# Reading an antibody interface on the spectrin CH domain

An isoleucine stands out from a surface loop, a hydrophobic side chain with glutamates and lysines for neighbours. It belongs to the target, the calponin-homology (CH) domain of human spectrin beta chain, non-erythrocytic 2.

Target sequence: AVQKKTFTKWVNSHLARVTCRVGDLYSDLRDGRNLLRLLEVLSGEILPKPTKGRMRIHCLENVDKALQFLKEQKVHLENMGSHDIVDGNHRLTLGLVWTIILRFQ

Starting antibody Fv: VH: QVQLVQSGAEVKKPGASVKVSCKAFGYTFTDHLMHWVRQAPGQGLEWVGWIRPDIGRTRYAQKFQGRVTMTRDTSISTAYMELSRLRSDDTAVYYCARLLSRETQSLDSWGQGTMVTVSS VL: DIQMTQSPSSVSASVGDRVTIACQASQYISRFVNWYQQRPGKAPQLLIYKASNLQSGVPSRFSGSGSGTDFTLTINSLQPEDFATYYCQQSLSTRLTFGGGTKLEIK

Antibody residues are marked HC (heavy chain) or LC (light chain), and numbering runs sequentially along each chain. All structures here are predicted by computer, and outcomes are calculated from their interfaces, not measured.

At the start, the HC faces the loop around that isoleucine, target Ile46, while the LC mostly covers the helix from target Glu61 to Glu72. Each candidate is made from the best design so far, called the template, and compared with it.

## LC CDR3 and the HC loops

LC Arg95 only grazes target Glu72. What does LC R95Y do?

Prediction: Computed binding is about the same, and the template stays. The tyrosine brushes target Glu45 and Glu72, and the backbone of HC Glu103 gains a hydrogen bond to target Lys65. Neither side chain at this position seems engaged enough to matter much.

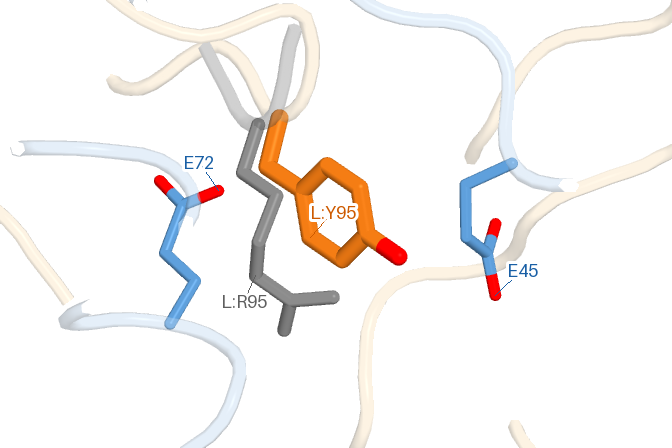
LC R95Y beside target Glu45 and Glu72, with the old side chain gray, the new one orange and target residues blue. Only one of the repeated predictions is pictured each time, with dashes for its possible hydrogen bonds; the discussion ignores those that don't recur across predictions.

HC His32, in CDR1, has no steady contact with the target. How does HC H32Y fare?

Prediction: It is neither a better nor a poorer predicted binder, so histidine remains. Tyrosine finds no lasting partner either. HC Arg102 loses its packing on target Pro48 and its backbone hydrogen bond with Lys49, at no evident cost.

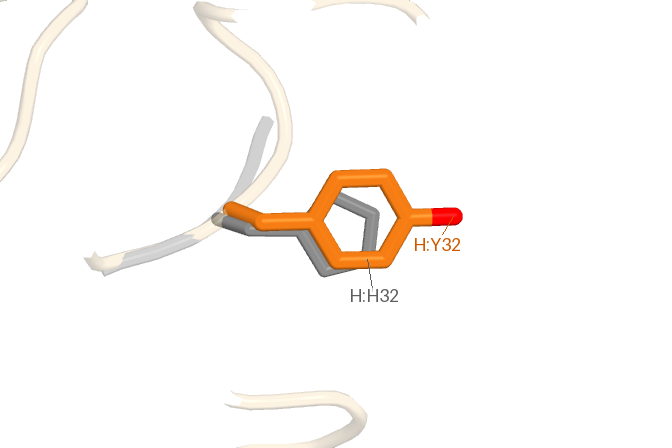
HC H32Y, with no target residue near enough to draw.

HC Arg102, in CDR3, forms a salt bridge with target Glu40 and lies against Ile46, Pro48 and Lys49, close to that lysine's like charge. It also hydrogen-bonds to the target backbone at Leu47 and, through its own backbone, at Lys49. What follows from HC R102Y?

Prediction: The candidate is a far poorer predicted binder, with no reliable placement on the target. A rigid, neutral ring probably cannot reproduce arginine's combination of salt bridge and hydrogen bonding.

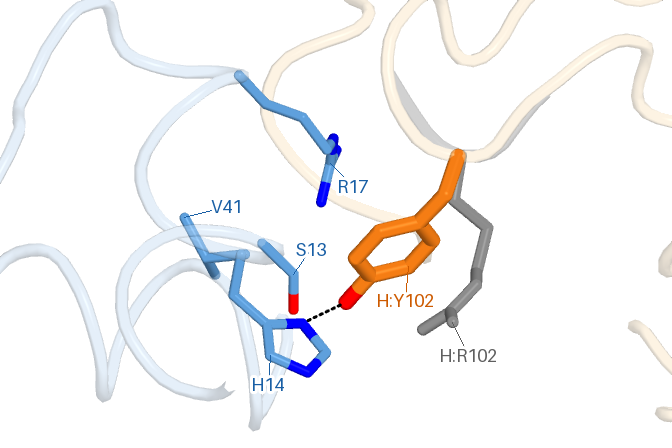
HC R102Y, with the old binder laid onto the new pose, near target Ser13, His14, Arg17 and Val41.

LC Ser93 hydrogen-bonds to target Glu72. How does LC S93R compare?

Prediction: Arginine makes a much poorer predicted binder, and the pose becomes uncertain. A positive charge beside a glutamate looks attractive, but the long side chain may not fit where serine sits against the helix.

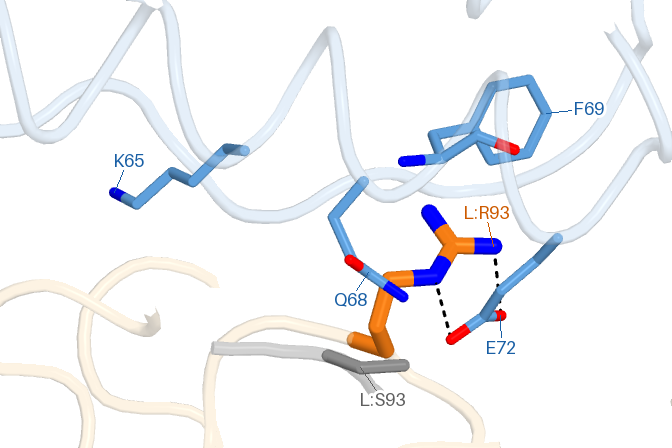
LC S93R with target Lys65, Gln68, Phe69 and Glu72.

HC Arg102 reaches target Glu40 and the loop from Ile46 to Lys49. What happens with HC R102S?

Prediction: This is a far poorer predicted binder, whose contacts cannot be assigned with confidence. Serine is presumably too short to cover the loop or reach the glutamate.

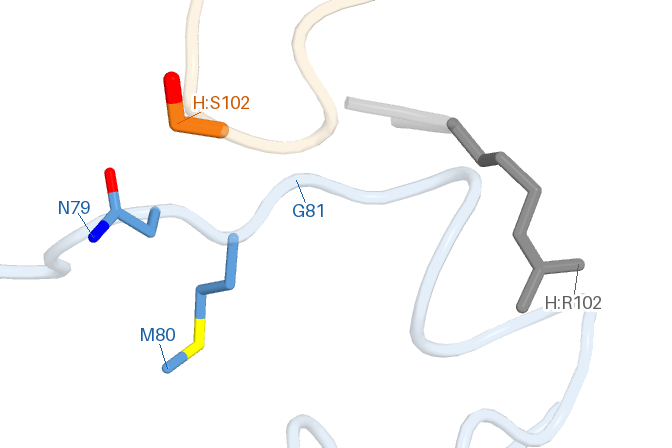
HC R102S, with the old binder overlaid on the new pose, near target Asn79, Met80 and Gly81.

## HC CDR2 and CDR3 along the target loop

HC Arg59, in CDR2, makes a salt bridge with target Glu45. What is the effect of HC R59E?

Prediction: A much poorer predicted binder results, without a trustworthy pose. Reversing the charge likely turns attraction into repulsion between two carboxylates.

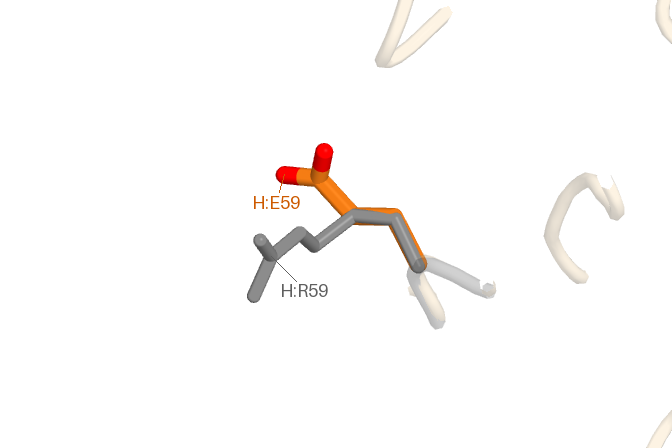
HC R59E, with the old binder laid onto the new pose and no target residue close enough to draw.

HC Arg57 only brushes target Gly44 and Glu45. Where does HC R57K rank?

Prediction: It is a better predicted binder and becomes the template. The lysine hydrogen-bonds to the backbone of target Gly44 and rests against Glu45, while LC Thr94 gains contact with target Leu47. Since the charge is unchanged, the benefit probably comes from a shorter side chain placing its donor where the backbone can accept it.

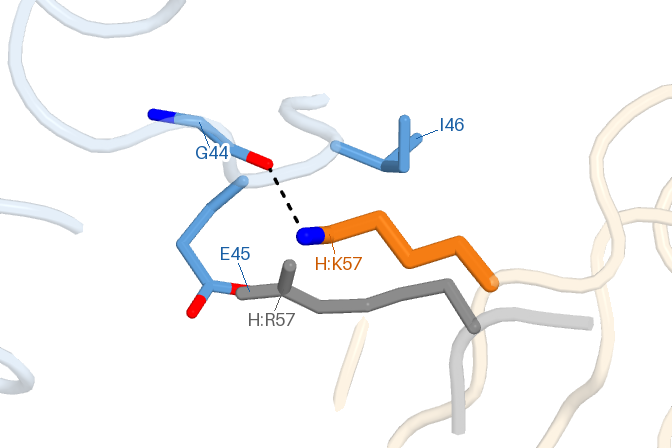
HC R57K with target Gly44, Glu45 and Ile46.

With HC Lys57 in place, HC Arg102 still holds target Glu40 and the Ile46 loop. What does HC R102Y do in this setting?

Prediction: Once again tyrosine gives a far poorer predicted binder and an unreliable pose. The added hydrogen bond in CDR2 apparently cannot make up for losing the arginine.

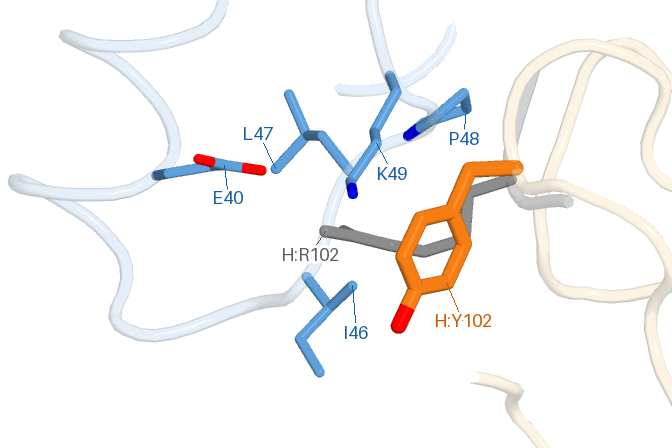
HC R102Y with target Glu40 and Ile46 through Lys49.

HC Glu103 lies against target Thr51. How does HC E103I turn out?

Prediction: The change yields a much poorer predicted binder that cannot be placed confidently. The single packing contact does not explain so large a loss, though a branched, hydrophobic residue may suit these polar surroundings badly.

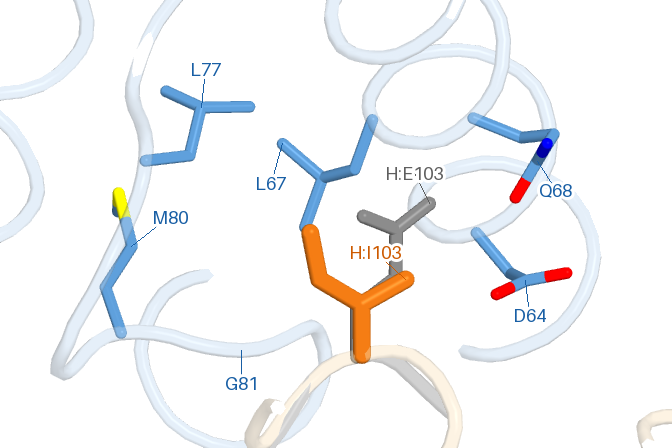
HC E103I, with the old binder overlaid on the new pose, near target Asp64, Leu67, Gln68, Leu77, Met80 and Gly81.

HC Thr58 makes no lasting target contact. What comes of HC T58A?

Prediction: The candidate is a slightly better predicted binder, and the change is carried forward. Alanine has no steady contact either. Elsewhere, LC Tyr28 settles against target Asp64, and HC Lys57 loses its packing on target Glu45. These shifts do not clearly account for the small gain.

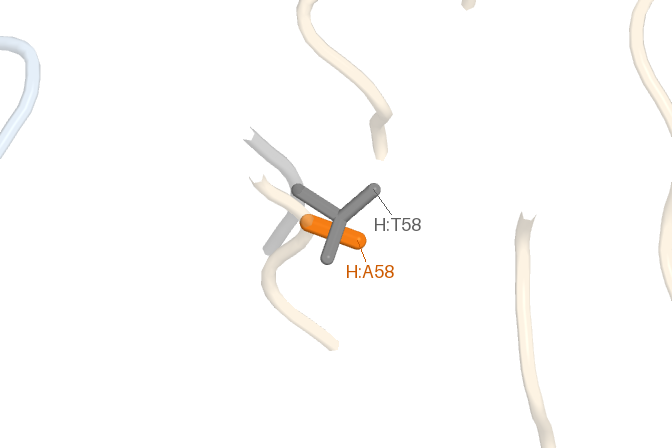
HC T58A, with no target residue within drawing distance.

## The two CDR3 loops

LC Ser91 has no steady partner on the target. What does LC S91G bring?

Prediction: Glycine gives a better predicted binder, which takes over as the template. It makes no steady contact itself, but the HC Glu103 backbone hydrogen-bonds to target Lys65, and LC Arg31 meets target Ile57. HC Arg102 loses its packing on target Pro48. Removing the side chain may let the neighbouring loops settle differently.

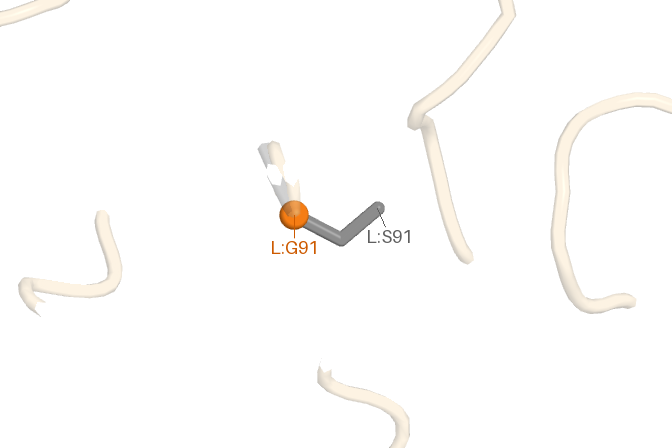
LC S91G, with no target residue close enough to show.

HC Arg102 now pairs with target Glu40, lies against Ile46 and Lys49, and bonds to the backbone at Leu47 and Lys49. How does HC R102K fare?

Prediction: Despite keeping the charge, it is a poorer predicted binder. Of those contacts, only the backbone-to-backbone hydrogen bond with target Lys49 survives. LC Ser30 gains a hydrogen bond to target Glu61, while HC Glu103 loses one to the backbone of target Lys52. Lysine's single amine seemingly cannot serve several partners as arginine's broad guanidinium group does.

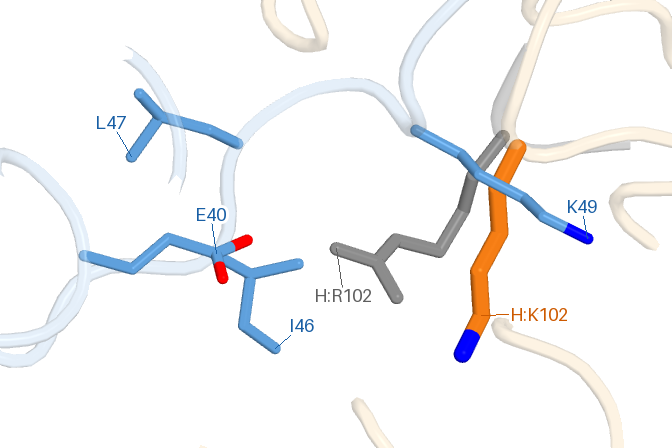
HC R102K with target Glu40, Ile46, Leu47 and Lys49.

The template keeps HC Arg102 against target Glu40, Ile46 and Lys49. What about HC R102V?

Prediction: Valine leaves a far poorer predicted binder with an unsettled pose. Although it could in principle pack against an isoleucine, it probably lacks the reach and polar tip this spot favors.

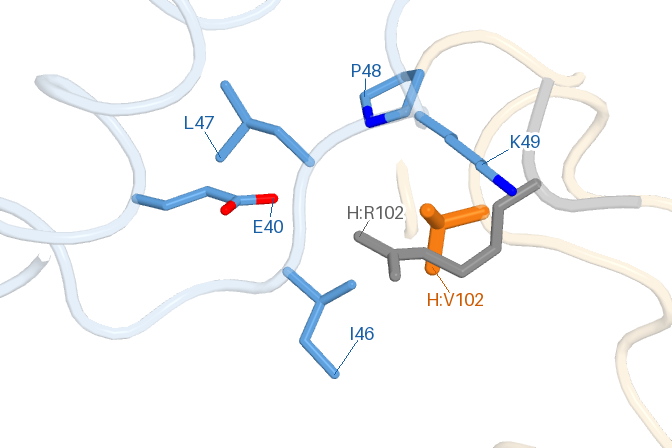
HC R102V with target Glu40 and Ile46 through Lys49.

LC Leu92 nestles against target Asp64, Lys65 and Gln68 on the helix. What is the result of LC L92Y?

Prediction: The candidate is a much poorer predicted binder, and no dependable arrangement emerges. Leucine likely fits the carbon portions of these polar side chains closely, leaving little room for an aromatic ring.

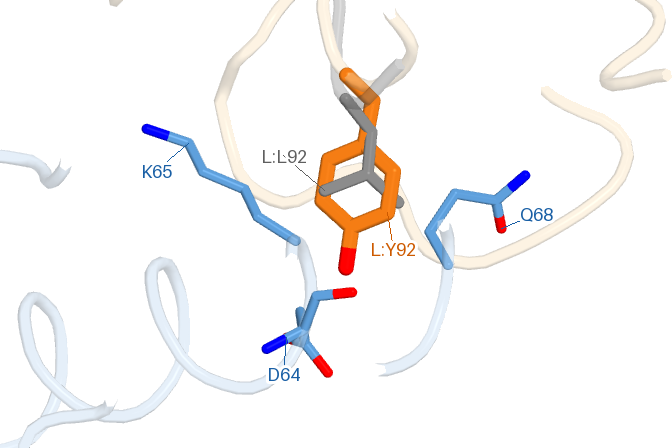
LC L92Y with target Asp64, Lys65 and Gln68.

HC Arg102 touches both acidic Glu40 and basic Lys49 on the target. How does HC R102D compare?

Prediction: Aspartate produces a far poorer predicted binder, whose position is uncertain. It gives up arginine's length and may also be repelled by target Glu40.

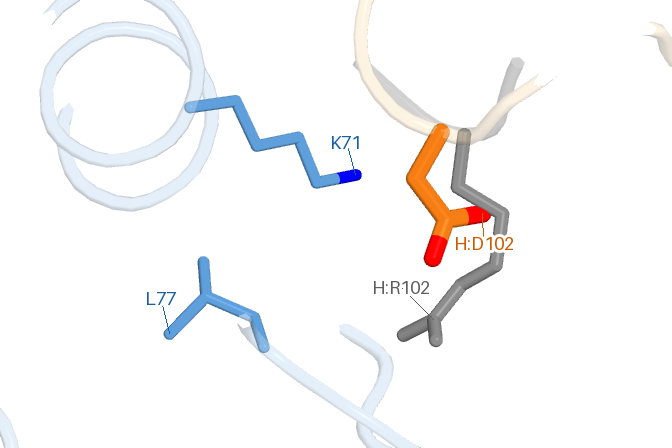
HC R102D, with the old binder laid onto the new pose, near target Lys71 and Leu77.

From the same HC Arg102, spanning target Glu40 and Lys49, where does HC R102E lead?

Prediction: It leads to a poorer predicted binder, so arginine stays. Glutamate keeps the backbone bond and packing with target Lys49 and adds a salt bridge to it, but the contacts with Glu40, Ile46 and Leu47 are gone. LC Ser30 gains a hydrogen bond to target Glu61, and LC Arg31 leaves target Ile57. Glutamate and lysine cost less than the other replacements, suggesting that a long, flexible side chain of either charge can preserve the pose.

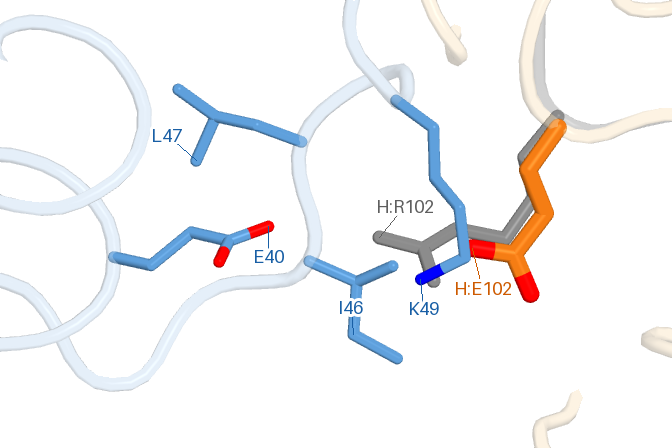
HC R102E with target Glu40, Ile46, Leu47 and Lys49.

## LC CDR3 between loop and helix

LC Thr94 rests on target Pro48. What does LC T94M do?

Prediction: Methionine makes a better predicted binder and joins the template. It lies across target Ile46, Leu47 and Pro48, and its flexible, nonpolar chain plausibly buries more of this hydrophobic stretch. The gain comes even though HC Arg102 again sits near the like charge of target Lys49.

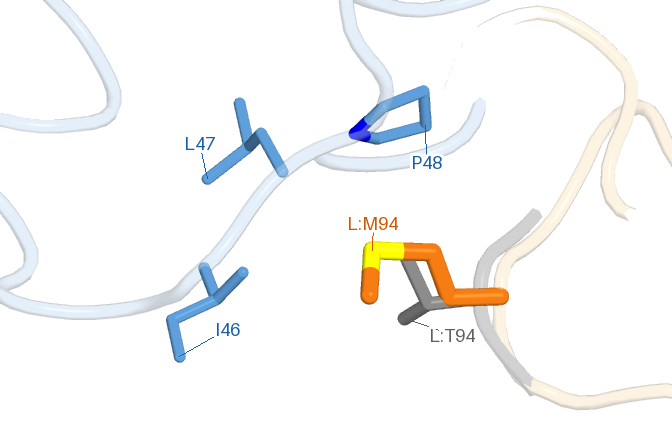
LC T94M with target Ile46, Leu47 and Pro48.

LC Leu92 still contacts target Asp64, Lys65 and Gln68. How does LC L92T rank?

Prediction: It ranks as a far poorer predicted binder, and leucine is retained. Threonine touches target Lys65 and Gln68 but misses Asp64. LC Ser30 gains packing and a hydrogen bond with target Glu61, while HC Glu103 loses its bond to the backbone of target Lys52. With both a larger and a smaller residue faring badly, leucine's shape and nonpolar character appear to matter.

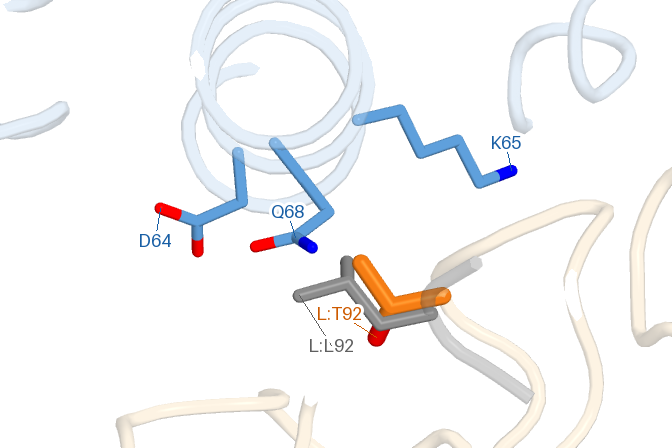
LC L92T with target Asp64, Lys65 and Gln68.

## The whole interface

The best design combines HC R57K+T58A with LC S91G+T94M. It is a far better predicted binder than the start, and its interface is modelled with confidence.

Final sequence: VH: QVQLVQSGAEVKKPGASVKVSCKAFGYTFTDHLMHWVRQAPGQGLEWVGWIRPDIGKARYAQKFQGRVTMTRDTSISTAYMELSRLRSDDTAVYYCARLLSRETQSLDSWGQGTMVTVSS VL: DIQMTQSPSSVSASVGDRVTIACQASQYISRFVNWYQQRPGKAPQLLIYKASNLQSGVPSRFSGSGSGTDFTLTINSLQPEDFATYYCQQGLSMRLTFGGGTKLEIK

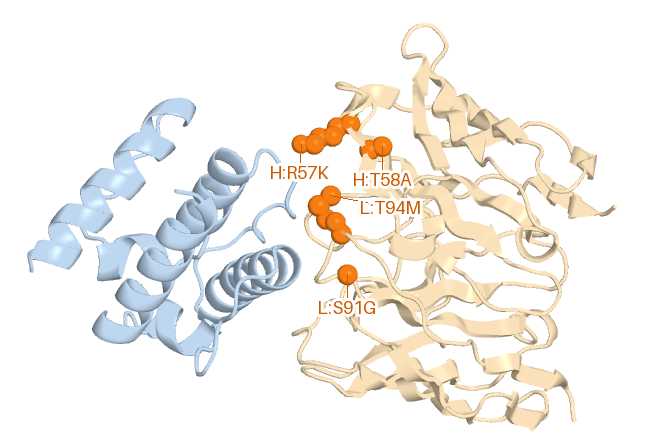
The final complex, with the target pale blue, the binder pale orange and side chains that differ from the start as orange spheres.

Along the target loop, the predictions favor hydrophobic cover bordered by positive side chains. HC Trp50, HC Arg52 and LC Met94 gather around target Ile46, with the methionine extending over Leu47 and Pro48. Arginine at HC 102 links target Glu40 to the loop backbone and outranks every replacement tried. HC Arg59 pairs with target Glu45, HC Lys57 bonds to the backbone of target Gly44, and HC Glu103 makes hydrogen bonds at target Lys52 and Lys65.

Along the helix, they favor a medium-sized nonpolar leucine at LC 92 and a small hydrogen-bonding serine at LC 93. LC Arg31 and Lys50 form salt bridges with target Glu61, LC Phe32 covers target Glu61 and Lys65, and LC Gln27 bonds to target Gln68 and Lys71, though no candidate varies these positions. Just off the contact surface, small residues are preferred at LC 91 and, slightly, at HC 58.

The predictions argue against replacing HC Arg102, putting an acid at HC 59 or isoleucine at HC 103, adding bulk at LC 92 or 93, and shortening LC 92 to threonine. They favor matching reach and shape as well as charge: lysine is preferred to arginine at HC 57, and arginine to lysine at HC 102.